Q: A phenylalanine near the start of the target, a DUF4926 domain-containing protein from Eubacteriales, lies against both the framework and the loops of this nanobody binder.

The target sequence: MLKLFDTVTLKNDDPETGVKAGTEGTIVDVLGNGKAFTVEFFDEDGNTIEASLYTEYTPAQLQKVETALTLT

The starting nanobody: QVQLQESGGGSVQAGGSLTLSCAASGYTISTNNVGWFRQAPGKENEGVAAIFRAGDYITYADSVKGRFTISRDNAKDTVYLRMNSLKPEDTAIYYCASQEIRRGASASWNYWGQGTQVTVSS

The predicted pose of the binder on its target:
Amino acid sequence: MLKLFDTVTLKNDDPETGVKAGTEGTIVDVLGNGKAFTVEFFDEDGNTIEASLYTEYTPAQLQKVETALTLT
Amino acid sequence: QVQLQESGGGSVQAGGSLTLSCAASGYTISTNNVGWFRQAPGKENEGVAAIFRAGDYITYADSVKGRFTISRDNAKDTVYLRMNSLKPEDTAIYYCASQEIRRGASASWNYWGQGTQVTVSS
């Protein structure tokens, strides 16, 4: 289940925003009790793809990234 | 070497207020996304609030909206979480975390502080 601030990748290209499949982003808002999300996606240079902040993404479009954040 | 250090935790009665600080060293906080997470005993880590570099976008978990305020002081490389109207269910260890977004970088929360305890008694 996707949560606020989870790291995700986009499963398929989104021509409306230009975000490509495999692009990583962060869930920045949870809408409709998890029916939709706002995601901040980053391009290859690390810049925010600002159009993504104005687009709703569904759980079916997103893949959760399993990250071990505390093991360094 | 990037380090994050939380401070400002403690014990308060319900209805009280606390302000947490997250001081960063080894990088510039204004060019990164910074957030607060918390973990209560027996529960999963949950996001509380974050301030995102893109347009200073700010997001809160629904459970804290209207009570908590996140802010950033770029000159001090410090992020604050002002917590008002505290409830016993806010009791948790609070962690500051950061995403360092740059060329080729992951969008993962890569840097974490050691945490600061907040205890709210009824």
């Amino acid at each position: 289940m996707l949560k606020l601030f989870d790291t995700v990748t986009l499963k398929n290209d989104d021509p409306e925003t230009g975000v490509k499949a495999g692009t990583e982003g962060t869930i920045v808002d949870v809408l409709g009790n998890g029916k939709a999300f706002t995601v901040e996606f980053f391009d290859e240079d690390g810049n925010t793809i600002e159009a993504s902040l104005y687009t709703e993404y569904t759980p079916a479009q997103l893949q959760k990234v399993e990250t071990a954040l505390t093991l360094t | 070497q990037v380090q994050l250090q939380e401070s400002g935790g403690g014990s308060v009665q319900a209805g009280g207020s606390l302000t947490l600080s997250c001081a960063a060293s080894g990088y510039t906080i204004s060019t990164n996304n910074v957030g607060w997470f918390r973990q209560a005993p027996g529960k999963e880590n949950e996001g509380v609030a974050a301030i995102f570099r893109a347009g200073d976008y700010i997001t809160y978990a629904d459970s804290v909206k209207g009570r908590f305020t996140i802010s950033r002081d770029n000159a001090k490389d410090t992020v604050y979480l002002r917590m008002n109207s505290l409830k016993p269910e806010d009791t948790a260890i609070y962690y500051c975390a950061s995403q360092e977004i740059r060329r080729g970088a992951s969008a993962s929360w890569n840097y974490w502080g050691q945490g600061t305890q907040v205890t709210v008694s009824s």

What kind of evidence do we have?

A: Every structure and binding effect here is a computed prediction, not a measurement. That phenylalanine is target F5, on a strand face with T26, V28 and F42. Numbering is sequential along each chain, not by an antibody scheme. Mutations are always in the binder, and each variant is compared with the working design, the best so far.

Q: In CDR3, I101 touches target F42 and G46, and R103 forms a salt bridge with target D45. How do I101V and R103L affect recognition?

A: Predicted recognition looks essentially the same. Valine keeps both contacts, while leucine disengages and binder G104 loses its hydrogen bond to target E44. The salt bridge seems dispensable.

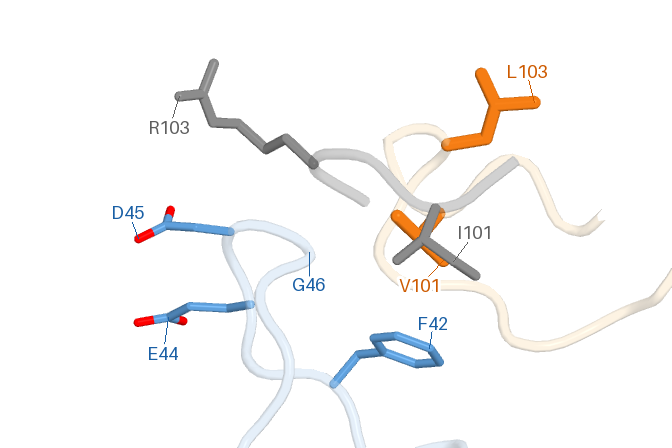
I101V and R103L near target F42, E44, D45 and G46, with old side chains gray, new ones orange and target residues blue. The close-ups each come from a single predicted structure, whose polar contacts are dashed; the discussion ignores those that don't recur across predictions.

Q: R102 only grazes target D45 and G46. Is R102N affinity-enhancing or affinity-reducing?

A: It is expected to be neither. Asparagine stays just as peripheral, and new contacts elsewhere bring no clear benefit.

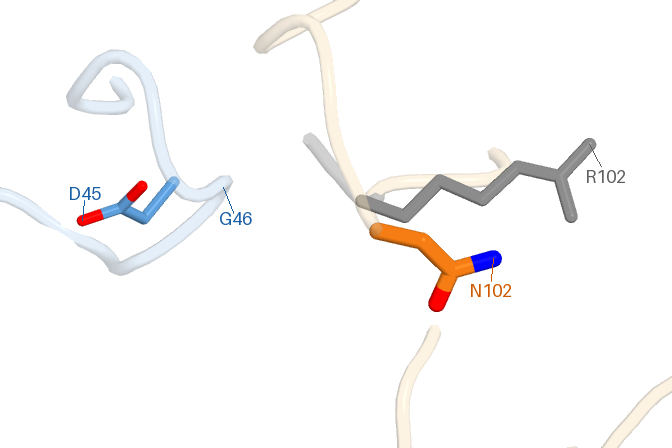
R102N beside target D45 and G46.

Q: Does pairing I101V with R103F, again removing the bridge to target D45, sacrifice strength?

A: No, predicted strength is preserved. Valine keeps its contacts, and the ring rests against target E44 and D45, an edge that seems undemanding.

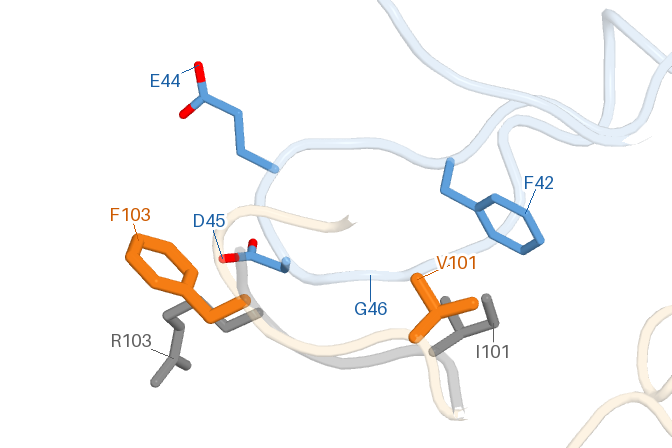
I101V and R103F with target F42, E44, D45 and G46.

Q: N33 in CDR1 hydrogen-bonds to target E40. W109 in CDR3 bonds to the target's F5 backbone and lies against F5 and T26. Is binding better after N33H and W109T?

A: It's predicted to be worse. No reliable bound arrangement emerges, so neither mutation can be blamed alone, although threonine could hardly replace tryptophan's broad ring.

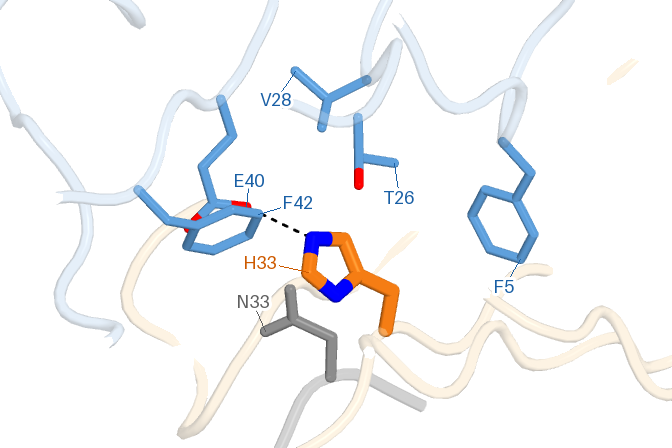
N33H near target F5, T26, V28, E40 and F42.

Q: Y57 in CDR2 touches target V28. A107 in CDR3 sits against target E24, G25 and F42, its backbone bonding to T7 and E24. Is the Y57W, A107I variant a downgrade?

A: No, a lateral move in the predictions. Tryptophan adds target T38 and L53, but isoleucine loses G25 and other CDR3 contacts slip, so gains may offset losses.

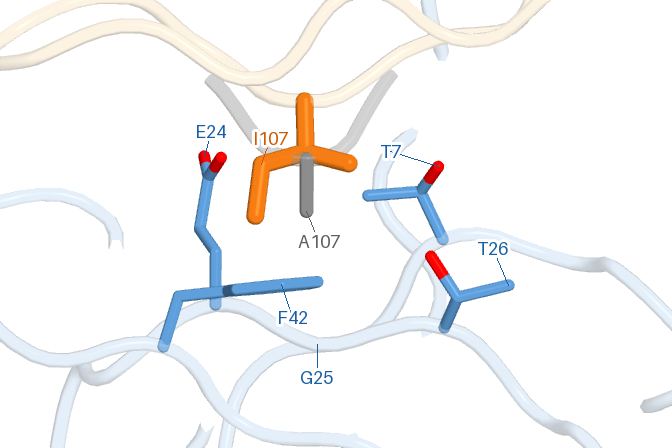
A107I with target T7, E24, G25, T26 and F42.

Q: F52 in CDR2 covers target F5, T26 and V28, while S106 hydrogen-bonds to target E24. What do F52W and S106G do to recognition?

A: It looks about the same in the model. Tryptophan covers the same patch, and glycine gives up the hydrogen bond, apparently at little net cost.

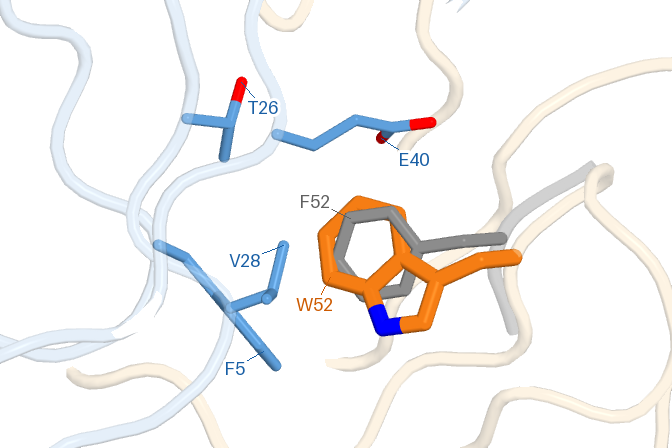
F52W with target F5, T26, V28 and E40.

Q: Would S106K, replacing that same partner of target E24, raise or lower affinity?

A: Neither is expected. Lysine only brushes E24, forming no salt bridge despite the opposite charges.

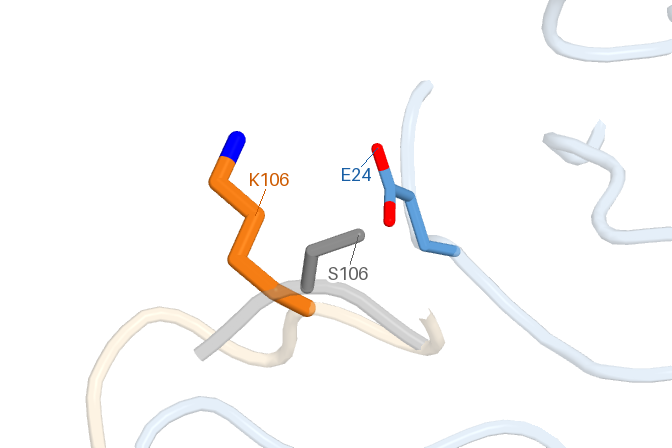
S106K beside target E24.

Q: G55 in CDR2 has no lasting target contact. Does G55L cost strength?

A: No, predicted strength improves, and this becomes the working design. Leucine lightly touches target E50 and L53. It may cover the edge of that helix or steady the loop, but such faint contacts don't fully explain the gain.

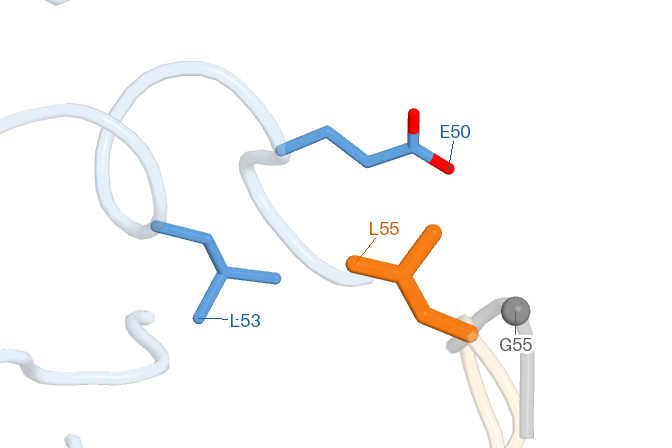
G55L near target E50 and L53.

Q: R103 now simply rests against target D45. Is binding better after R103A?

A: Not better; the prediction is unchanged. Alanine still touches D45, suggesting the long charged side chain adds little.

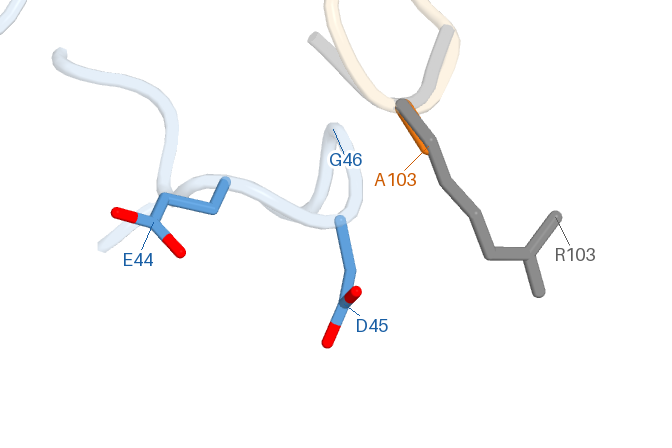
R103A with target E44, D45 and G46.

Q: F52 still covers target F5, T26 and V28, and A107 still bonds to target T7 and E24. Are F52L and A107P a downgrade?

A: No, a predicted upgrade, and both are carried forward. Leucine keeps only V28. Proline, lacking a backbone NH, loses the E24 bond but keeps the T7 bond and nestles against T7, E24, G25 and F42. Binder L55 and Y57 settle against target E50 and L53, respectively. A stiffer CDR3 or a reseated CDR2 could be responsible.

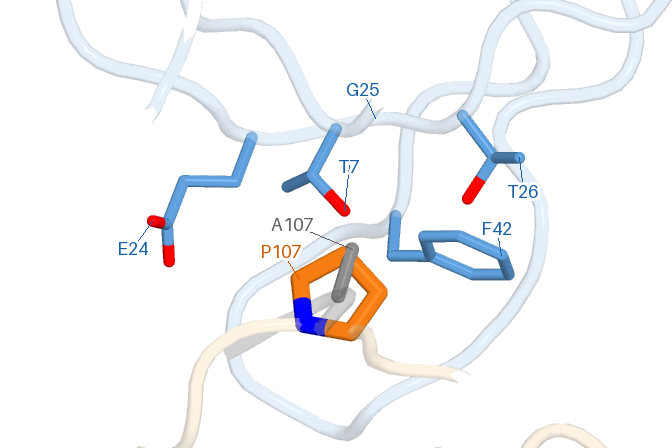
A107P with target T7, E24, G25, T26 and F42.

Q: Y57 now spans target V28 and L53. T59 touches target F5 and V28 and bonds to the V28 backbone. How does recognition respond to Y57I and T59S?

A: Predicted recognition suffers. Serine keeps the bond and the F5 contact, but neither residue lies against V28, and isoleucine scarcely reaches L53. Binder L55 also loses target Y54. Thinner hydrophobic coverage is the likely cause.

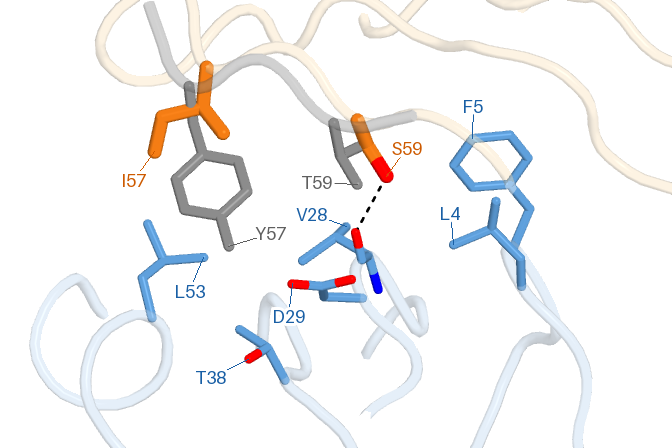
Y57I and T59S with target F5, V28, T38 and L53.

Q: Is N33I, which replaces the partner of target E40, enhancing or reducing?

A: It is expected to reduce affinity. Isoleucine touches target F42 but cannot hydrogen-bond to E40, probably leaving that carboxylate unsatisfied. Binder Y57 also slips off target V28.

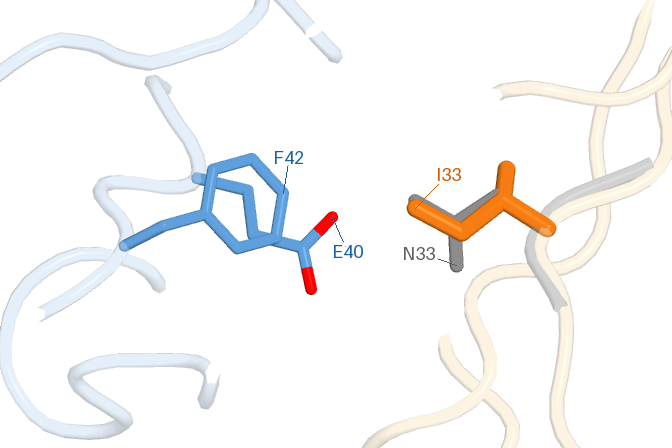
N33I with target E40 and F42.

Q: I101 touches target F42 and G46, and R103 again bridges to target D45. Do I101V and R103A sacrifice strength?

A: No, modelled strength holds. Both smaller residues keep their neighbors, and the salt bridge once more seems optional.

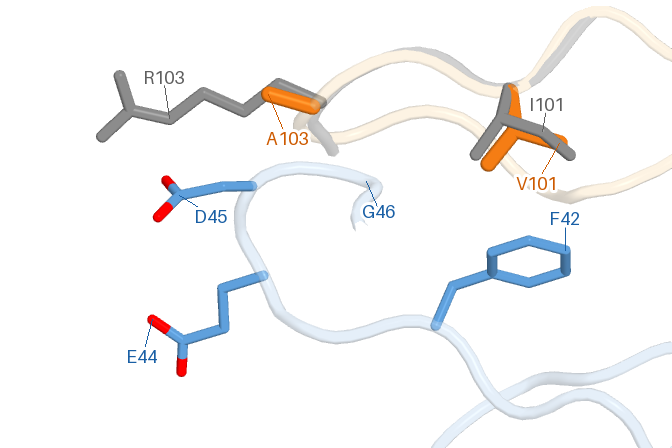
I101V and R103A with target F42, E44, D45 and G46.

Q: In CDR2, A50 touches target F5, and R53 bonds to the target's G46 backbone. Is binding better with A50L and R53Y?

A: It's predicted to be far worse. Leucine reaches F5 and V28, but tyrosine disengages and binder T59 loses F5. Crowding around F5, the lost arginine bond, or both may be responsible.

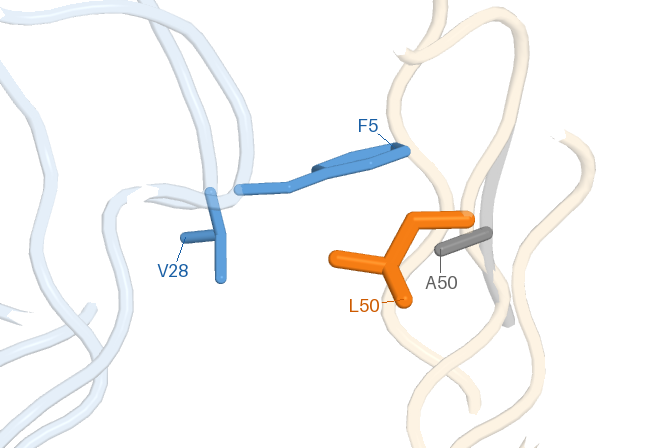
A50L with target F5 and V28.

Q: I101 lies against target F42 and G46, while S108 has no stable contact. Should I101L with S108V count as a downgrade?

A: No, it's a computed upgrade and the new working design. Leucine keeps F42, valine reaches target T67, and binder R53 gains a hydrogen bond to target T48. Either new contact could help; the mutations aren't separated.

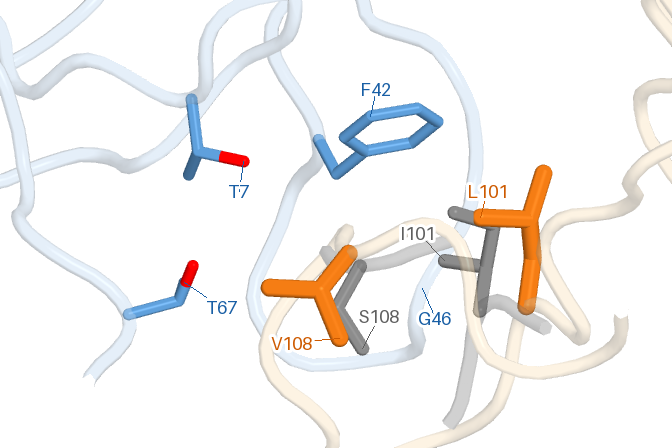
I101L and S108V with target T7, F42, G46 and T67.

Q: A50 touches target F5, and R53 now bonds to target G46 and T48. How does recognition fare with A50V and R53M?

A: It suffers badly in the prediction. Valine still touches F5, but methionine replaces neither bond. Binder T59 again loses F5, and binder K65 loses its salt bridge to target D29. Extra bulk at 50 and loss of arginine remain entangled.

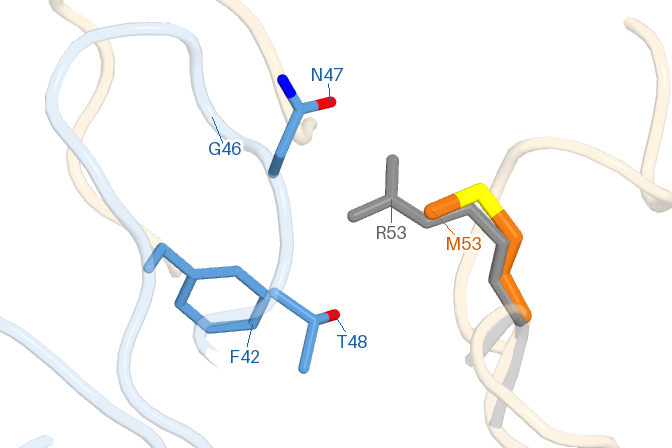
R53M near target F42, G46, N47 and T48.

Q: L52 touches target V28, and L55 lies against target E50 and Y54. Do L52F and L55P enhance or reduce affinity?

A: A large reduction is expected. Phenylalanine regains target F5, but proline leaves the helix, and binder R53 and A54 both lose target T48. Proline may distort CDR2, though its effect isn't isolated.

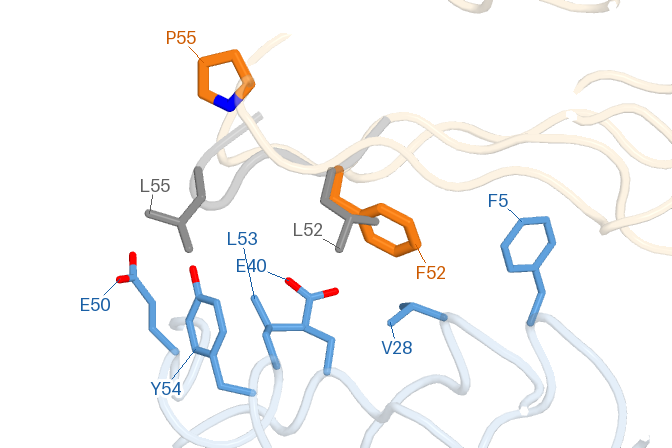
L52F and L55P with target F5, V28, E50 and Y54.

Q: L101 rests against target F42. Does L101F sacrifice strength?

A: Yes, predicted strength drops. The ring still touches F42, but binder R53 loses its bond to target T48, perhaps because the extra bulk displaces it.

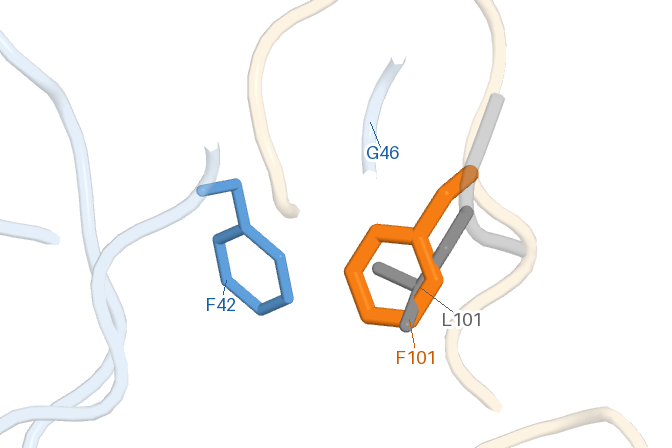
L101F with target F42 and G46.

Q: Which design is best overall?

A: The one carrying F52L, G55L, I101L, A107P and S108V. It is predicted to bind far better than the start, with moderate confidence in the interface.

Its sequence: QVQLQESGGGSVQAGGSLTLSCAASGYTISTNNVGWFRQAPGKENEGVAAILRALDYITYADSVKGRFTISRDNAKDTVYLRMNSLKPEDTAIYYCASQELRRGASPVWNYWGQGTQVTVSS

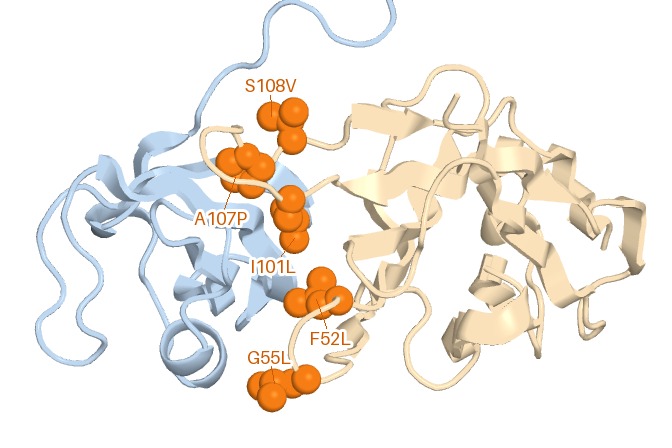
The final complex, with the target pale blue, the binder pale orange and side chains that differ from the start as orange spheres.

Q: What does this target want from a binder?

A: The predictions favor hydrophobic coverage of target F5 and V28, supplied by binder F37, A50, L52, Y57, T59 and W109. They favor leucine at 55 against the target helix and an aliphatic side chain at 101 against target F42. Proline at 107 and valine at 108 suit CDR3, though each arrives with another mutation. Polar partners seem to matter too: N33 for target E40, and probably R53 for target G46 and T48.

Binder positions 102, 103 and 106 look tolerant, and positive charge there shows no clear benefit. The predictions disfavor isoleucine at 33 and phenylalanine at 101. On paired evidence only, they also discourage enlarging A50 while replacing R53, shrinking both Y57 and T59, combining N33H with W109T, and combining proline at 55 with phenylalanine at 52.